Designing a minibinder against ATP synthase mitochondrial F1 complex assembly factor 1

The target was ATP synthase mitochondrial F1 complex assembly factor 1 from the Chlorella clade, or possibly one domain of it.

Target sequence: MQAARGGSKAAQSLWQLYVQQRGHSIGSSLPSSKNLWDVVNRQRMEPHGAEAVRDIWMEFHADPAKNRIATGLTAPRYLKFQENAAQSPIFVLPVFKGPNAFENFMVQCQLPLVLFTTLEEYKQRGPSAQPHMVLTHYTELMSDKNIVLVRGDILQPTICSRGEAEQLTRLLHDFYTQDQKYSFVHAFNHRQADFDYKRMLDSMGHDTAQLPRD

Starting binder, 71 residues: MTEEELFEKLKKDIEEFKKKYPEVNSNLLLALLALAKAGLKKDGTPFKNGEEMYEYYKKELEEFEKIIKKQ

Backbone model:
Amino acid sequence: MQAARGGSKAAQSLWQLYVQQRGHSIGSSLPSSKNLWDVVNRQRMEPHGAEAVRDIWMEFHADPAKNRIATGLTAPRYLKFQENAAQSPIFVLPVFKGPNAFENFMVQCQLPLVLFTTLEEYKQRGPSAQPHMVLTHYTELMSDKNIVLVRGDILQPTICSRGEAEQLTRLLHDFYTQDQKYSFVHAFNHRQADFDYKRMLDSMGHDTAQLPRD
Amino acid sequence: MTEEELFEKLKKDIEEFKKKYPEVNSNLLLALLALAKAGLKKDGTPFKNGEEMYEYYKKELEEFEKIIKKQ
């Protein structure tokens, strides 16, 4: 049994705690029972093609005062993401706070959910650590309209802003769906001695020449 | 000690930490080790040398141990 594919015991505990603690606000209906039509009006979406559906979805989530974000994926991109996430369910991604600073988030993929939790949260709360942002991927329109709608719920907005959640989401999908970037994900899961965090940062355009060595 | 020797010492410390606290998320410890290998603090700023790297992550493990014992 490959327990690491579903995450470590602690990662599975975080998943279970998220569902239990958030069941009445978001959690229990999102990961297993909540579908796209509990989120948006089906009649508003159904007569439109993928581009219009995406625009409606983005407009629905546009309120900057709400702690949520939205995006979309094509069906081929989602299927690649799904395949790679099943084989490599864990990762680490930086959120840049300035030219020489970032915060690291642990990534746990248990599709349709992706959980994002800072390293500091794990240090402070151990087995009780809570995700700061959760993505949900809705596949109901994938066959008919070639689109997967994605929503991110920001559970700790003082730690993870809307812009930072959008950055994490873009990085996640890029790293899991672009072959060159996926090599870092694969190494983190399966060839840990080959994982090169500094080279990963360079691939993002981060200027490592500004990092003092002495 | 060389930077490689200090990194191997940290790796051993993390392995001992895992044995002492099996409930700890191993992915957290893997991420800390990857940052140490890159010569970076958790906030992305670099270390001046391997001795600073080792002392920083040793202190992180010590602080983490205190938090675990209080939970």
């Amino acid at each position: 049994m490959q327990a690491a594919r579903g995450g470590s015991k602690a990662a599975q505990s975080l998943w279970q705690l998220y569902v239990q603690q958030r069941g009445h606000s978001i959690g229990s209906s999102l990961p297993s029972s909540k579908n796209l039509w509990d989120v948006v009006n089906r009649q508003r979406m159904e007569p439109h093609g993928a581009e219009a559906v995406r625009d409606i979805w983005m407009e629905f989530h546009a309120d900057p005062a709400k702690n949520r974000i939205a995006t979309g994926l094509t069906a081929p991109r989602y299927l690649k993401f799904q395949e790679n996430a099943a084989q490599s369910p864990i990762f680490v991604l930086p959120v840049f706070k300035g030219p020489n600073a970032f915060e690291n988030f642990m990534v746990q993929c248990q599709l349709p959910l992706v959980l994002f939790t800072t390293l500091e949260e794990y240090k402070q709360r151990g087995p009780s650590a809570q995700p700061h942002m959760v993505l949900t991927h809705y596949t109901e329109l994938m066959s008919d309209k070639n689109i997967v709608l994605v929503r991110g719920d920001i559970l700790q907005p003082t730690i993870c802003s809307r812009g930072e959640a959008e950055q994490l989401t873009r990085l996640l999908h890029d790293f899991y769906t672009q072959d060159q970037k996926y090599s870092f994900v694969h190494a983190f899961n399966h060839r840990q001695a080959d994982f090169d965090y500094k080279r990963m940062l360079d691939s993002m355009g981060h200027d490592t020449a500004q990092l003092p060595r002495d | 000690m060389t930077e490689e020797e200090l990194f191997e010492k940290l790796k051993k410390d993390i392995e001992e930490f895992k044995k002492k606290y099996p409930e700890v998320n191993s992915n957290l410890l893997l991420a800390l080790l990857a940052l140490a290998k890159a010569g970076l603090k958790k906030d992305g700023t670099p270390f001046k040398n391997g001795e600073e790297m080792y002392e920083y992550y040793k202190k992180e493990l010590e602080e983490f141990e205190k938090i675990i014992k209080k939970q």

The site on the target comprised strands bearing Ile90, Phe102 and Met106, a helical stretch from Leu119 to Arg125, and a largely helical region from Phe188 to Leu201. The binder addressed it with helix 2, helix 3 and the adjoining loops. All structures and binding effects described here, however plausible, were computed rather than measured. Each variant was made from, and compared with, the best design so far, called the template.

1. The p.Gly44Met variant's predicted affinity sank far below that of the template, here the starting design. Binder Gly44 lay in the loop between helices 2 and 3, just grazing target Asn100 and Phe102. With methionine there, the binder could not be placed reliably. Glycine takes up little room and permits unusual backbone angles, and the loop may have needed either property. The change was discarded.

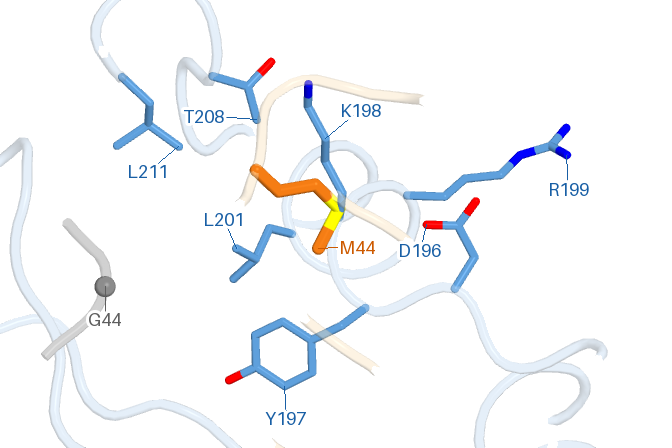
The p.Gly44Met variant laid onto the template's pose near target Tyr197, Lys198 and Leu201, with the old residue gray, the new one orange and target residues blue. Each close-up shows one of several predicted models, with close polar atoms joined by dashes; a bond that most other predictions lack is treated as absent in the text.

2. Modelled binding strength for the p.Leu32Val variant was much lower than for the template. Binder Leu32, in helix 2, made only glancing contact with target Leu119, yet its replacement left no dependable binding arrangement. Valine is shorter and less suited to helices, so the damage may have been to the binder's own structure. Leucine stayed.

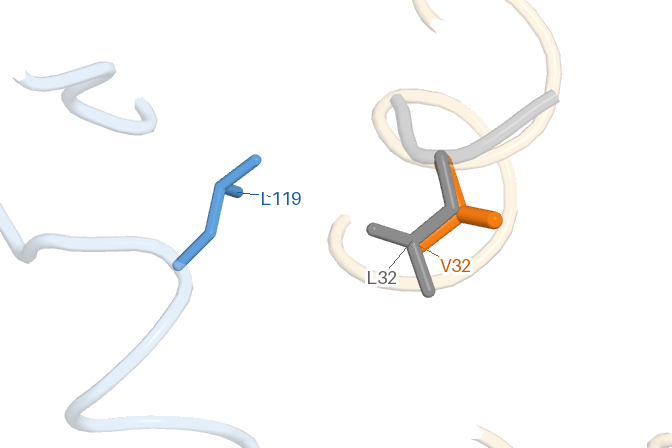
The p.Leu32Val change beside target Leu119.

3. The p.Lys48Tyr change seemed to leave predicted affinity intact. Neither lysine nor tyrosine at this binder loop position made a persistent contact with the target, which probably explained why such different side chains were interchangeable. The template was retained.

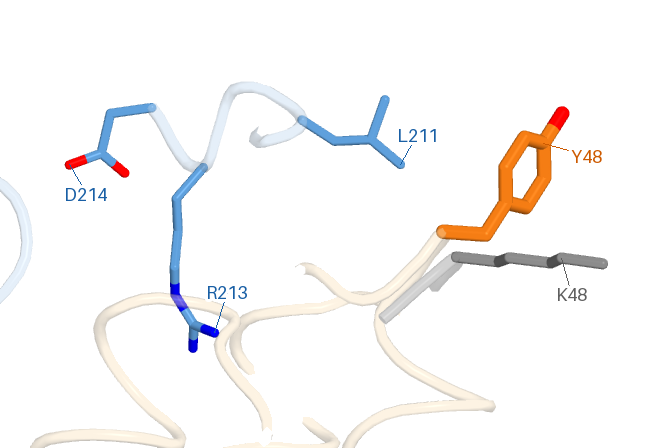
The p.Lys48Tyr change with target Leu211, Arg213 and Asp214.

4. For p.Pro46Trp, the prediction was that binding deteriorated sharply. Binder Pro46 had no lasting contact with the target, and the variant yielded no trustworthy complex, so contacts did not explain the result. A bulky indole ring may have been hard to accommodate in this loop. The change was dropped.

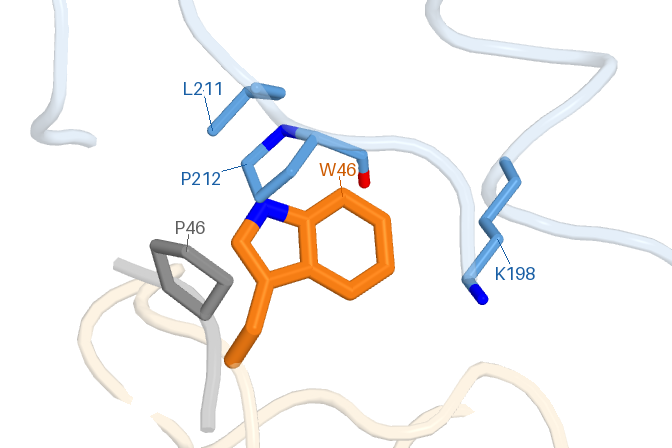
The p.Pro46Trp change with target Lys198, Leu211 and Pro212.

5. The binder bearing p.Ile67Val outperformed the template in predicted binding. In helix 3, binder Ile67 had rested against target Lys123 and Gln124. Valine instead met target Gln124 and Arg125, while binder Gln71 gained contact with target Pro127. A side chain one carbon smaller may have let the end of the helix settle more favorably. This variant became the template.

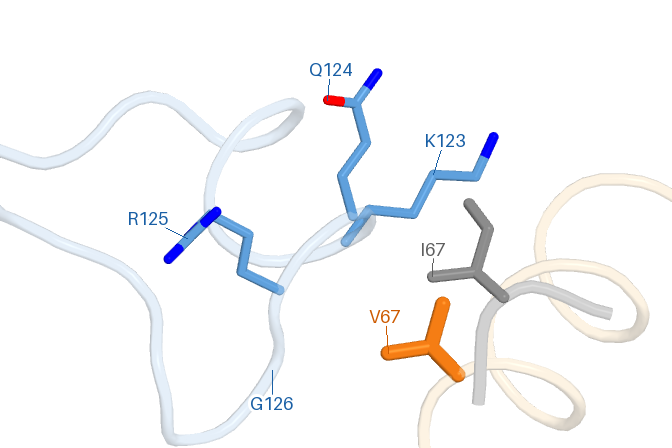
The p.Ile67Val change with target Lys123, Gln124 and Arg125.

6. The p.Glu60Arg variant's computed affinity fell far below the template's. Binder Glu60, in helix 3, had lain against target Lys123 and formed a salt bridge with it, despite the nearby negative charge of target Glu120. Arginine might in principle have paired with that glutamate, but no convincing complex emerged. Exchanging attraction to the lysine for repulsion was a likely cause, and glutamate was kept.

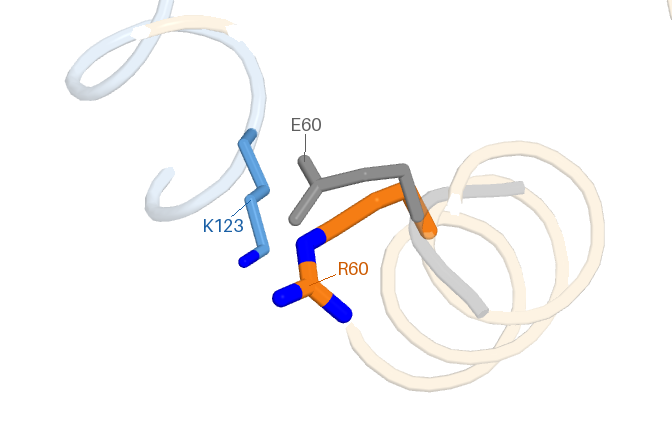
The p.Glu60Arg change beside target Lys123.

7. Predicted binding strength for the p.Phe64Tyr variant was lower than for the template. Both rings at this helix 3 position leaned on target Lys123, and binder Asn25 even gained a hydrogen bond to target Tyr122. The contacts therefore did not account for the decline, although partly burying the added hydroxyl could have carried a cost. Phenylalanine remained.

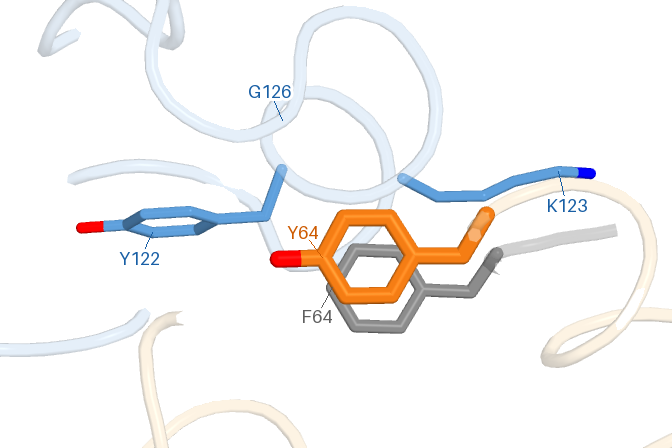
The p.Phe64Tyr change with target Tyr122, Lys123 and Gly126.

8. Together, p.Lys42Asp, p.Asp43Phe and p.Val67His seemed to diminish predicted affinity greatly. In the template's loop, Lys42 formed a salt bridge with target Glu120 and a hydrogen bond from its backbone to target Asn104, while binder Asp43 bonded backbone to backbone with target Phe102. Binder Val67 touched target Gln124 and Arg125. The variant had no well-defined position on the target. An aspartate facing target Glu120 was plausibly repulsive, but no single change could be blamed, and all were discarded.

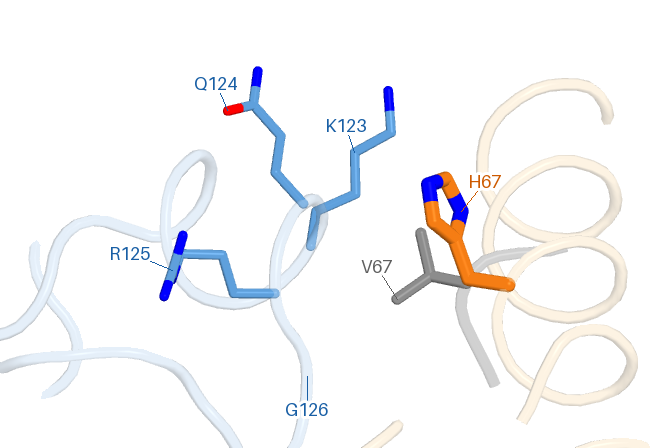
The p.Val67His change, with the variant laid onto the template's pose, near target Lys123, Gln124 and Arg125.

9. For p.Asp43Glu, p.Pro46Glu and p.Glu51Lys combined, the prediction was that binding improved. Binder Glu43 preserved the backbone hydrogen bond with target Phe102, and binder Glu46 formed a new salt bridge with target Lys198 and touched target Leu211. Position 51, in helix 3, had no persistent target contact before or after. Elsewhere, binder Gln71 gained a hydrogen bond to target Ser128, and binder Ala38 lost contact with target Lys198. The new charge pair, which tryptophan at position 46 could not have supplied, was a reasonable explanation, although its effect was not isolated. All three changes entered the template.

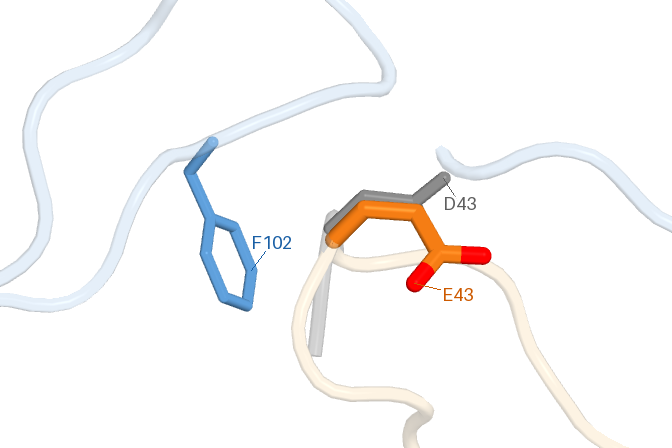
The p.Asp43Glu change beside target Phe102.

10. The binder bearing p.Lys42Ala underperformed the template by a wide margin in modelled binding. Alanine kept the backbone hydrogen bond to target Asn104 but could not form the salt bridge with target Glu120. Binder Leu35 and Leu40 also parted from target Phe102, and binder Ala31 from target Val92. New contacts at binder Ala34 and Gln71 did not compensate. The lysine's charge pair apparently helped to seat the neighboring hydrophobic residues, despite the like charge of target Lys123 nearby. Lysine was retained.

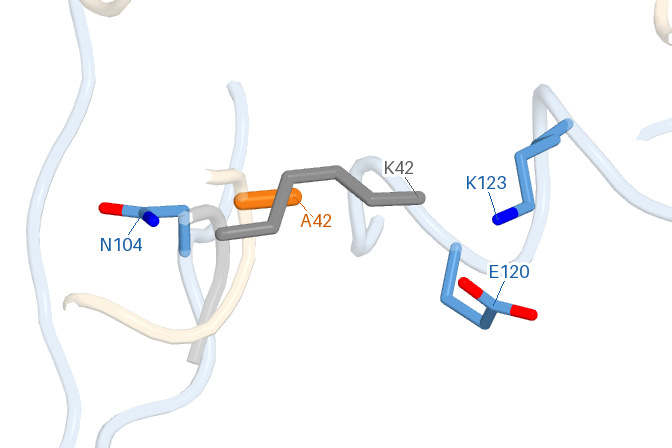
The p.Lys42Ala change with target Asn104, Glu120 and Lys123.

11. The p.Glu60Gly variant's expected affinity dropped far below the template's. Glycine removed the side chain that had paired with target Lys123, and the binder's placement became uncertain. Glycine can also destabilize a helix, but helix-friendly arginine had fared badly too, pointing to the lost carboxylate as a shared cause. The template stood.

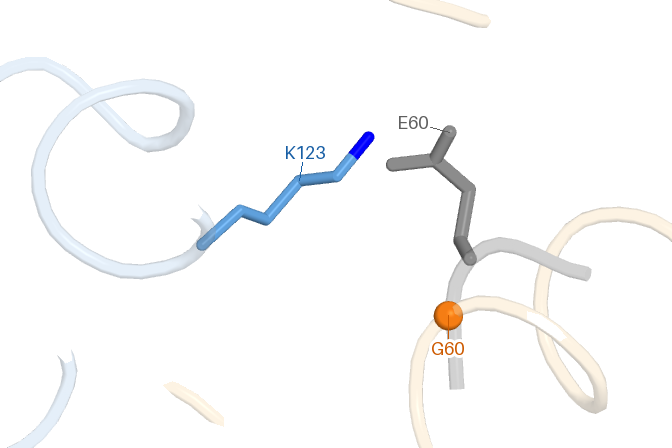
The p.Glu60Gly change beside target Lys123.

12. Computed binding strength for the p.Ala34Phe variant was far lower than for the template. Binder Ala34, in helix 2, had nestled against target Phe195, and phenylalanine additionally reached target Phe188 and Gln192. Binder Gln71 gained a hydrogen bond to the backbone of target Arg125. However, binder Ala31 lost contact with target Val92, as did binder Leu40 with target Tyr197. The ring may have acted as a wedge, adding local contacts while spoiling the wider fit. Alanine stayed.

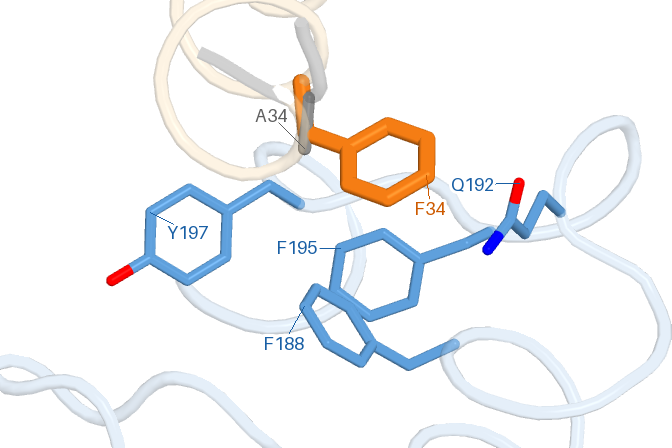
The p.Ala34Phe change among target Phe188, Gln192, Phe195 and Tyr197.

13. The combination of p.Glu43Gly, p.Gly44Asn and p.Glu60Tyr seemed to diminish modelled affinity severely. Binder Gly43 lost the backbone hydrogen bond with target Phe102, although binder Asn44 lay against that residue and bonded to the backbone of target Asn100. Binder Tyr60 bonded to the backbone of target Leu119 and still touched target Lys123, but without a salt bridge. The bridge from binder Lys42 to target Glu120 also disappeared, as did contacts of binder Ala31 and Leu35 with target Leu119 and Phe102, respectively. The new hydrogen bonds appeared to be poor substitutes, though the changes' effects could not be separated. None was kept.

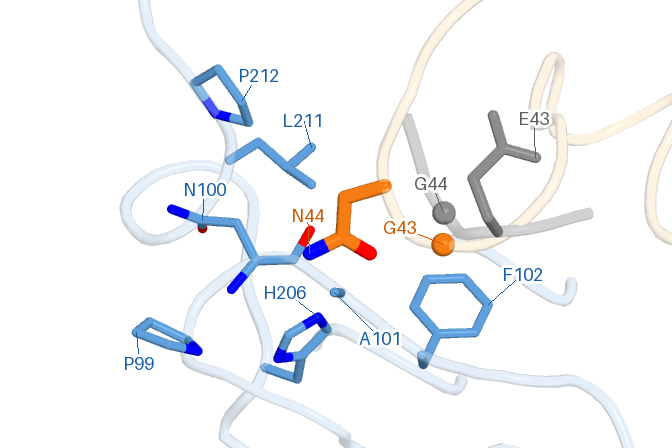
The p.Gly44Asn and p.Glu43Gly changes with target Asn100, Ala101 and Phe102.

14. For p.Leu28Phe, the computed result was that binding improved. Binder Leu28, in helix 2, had contacted target Leu119 and Tyr122. Phenylalanine kept these partners and extended to target Met106 and Lys123. Binder Asn25 also came against target Met106, and binder Lys42 against target Glu120. The broad ring probably filled this largely hydrophobic patch more completely. The variant became the template.

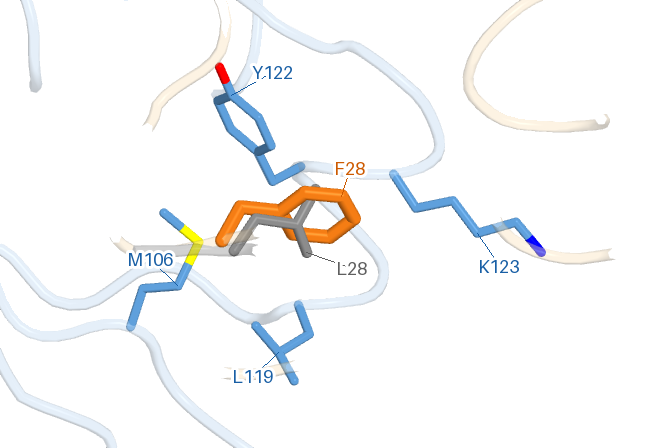
The p.Leu28Phe change among target Met106, Leu119, Tyr122 and Lys123.

15. The binder bearing p.Leu30Asp greatly underperformed the template in predicted binding. Binder Leu30, in helix 2, had covered target Phe188 and Gln192, with a backbone hydrogen bond to the latter. Aspartate merely touched the glutamine. Binder Asn25 lost its contact with target Met106 and its hydrogen bond to target Tyr122, and binder Asn27 lost its bond to the backbone of target Phe91. A short, charged side chain was presumably ill suited to the aromatic surface, so leucine was kept.

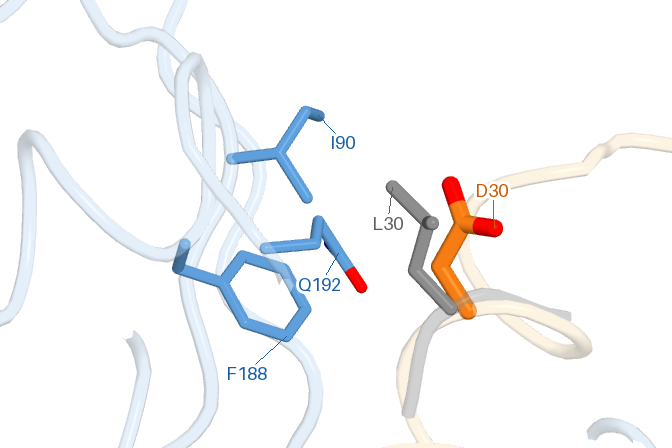
The p.Leu30Asp change with target Ile90, Phe188 and Gln192.

16. With p.Asn27Val, p.Phe28Tyr and p.Leu40Tyr, predicted affinity stayed about level with the template's. In helix 2, binder Val27 gave up hydrogen bonds to the backbone of target Phe91 and Val107 but added contact with target Phe188, while binder Tyr28 kept phenylalanine's partners. In the loop, binder Tyr40 reached beyond target Phe102 and Tyr197 to Lys198 and Leu201, and binder Lys42 lost its close packing with target Glu120. Gains and losses may have cancelled, or each change may have mattered little. The template was retained.

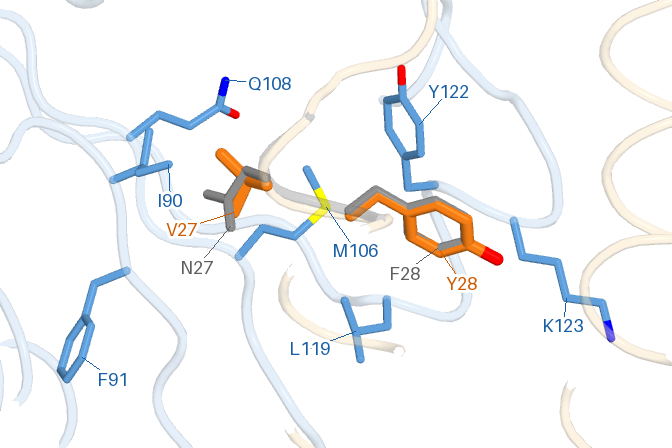
The p.Asn27Val and p.Phe28Tyr changes with target Ile90, Phe91, Met106, Leu119 and Tyr122.

The best design overall was variant 14, which carried p.Leu28Phe, p.Asp43Glu, p.Pro46Glu, p.Glu51Lys and p.Ile67Val. Its predicted binding was far better than that of the starting design, and its interface was modelled with confidence.

Final sequence: MTEEELFEKLKKDIEEFKKKYPEVNSNFLLALLALAKAGLKKEGTEFKNGKEMYEYYKKELEEFEKVIKKQ

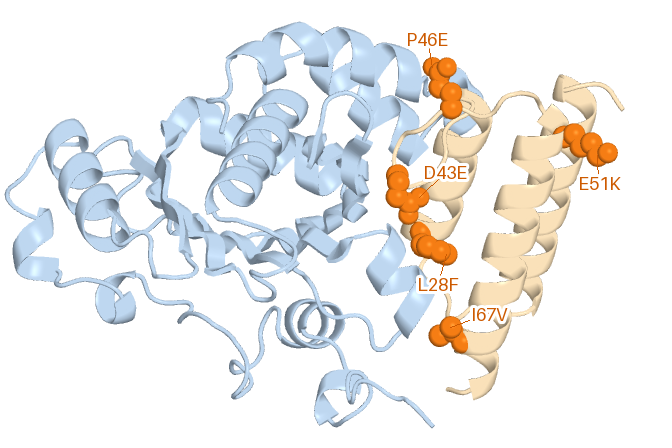
The whole final complex, with the target pale blue, the binder pale orange and side chains that differ from the start shown as orange spheres.

Against this target, the predictions favored a closely fitted hydrophobic face on binder helix 2. It had an aromatic ring at position 28 for target Met106, Leu119 and Tyr122, leucine at 30 for target Phe188, and a small residue at 34 against target Phe195. Binder Leu35 and Leu40 extended this surface over target Phe102 and Tyr197.

Around that face, the predictions favored complementary charges: binder Lys42 for target Glu120, binder Glu60 for target Lys123 and, less certainly, binder Glu46 for target Lys198. They also favored a binder that kept the backbone bond from position 43 to target Phe102, with leucine at 32, glycine at 44, phenylalanine at 64 and valine at 67. They disfavored removing or reversing the charge at 42 or 60, placing an acid at 30, and introducing bulky hydrophobic side chains at 34, 44 or 46.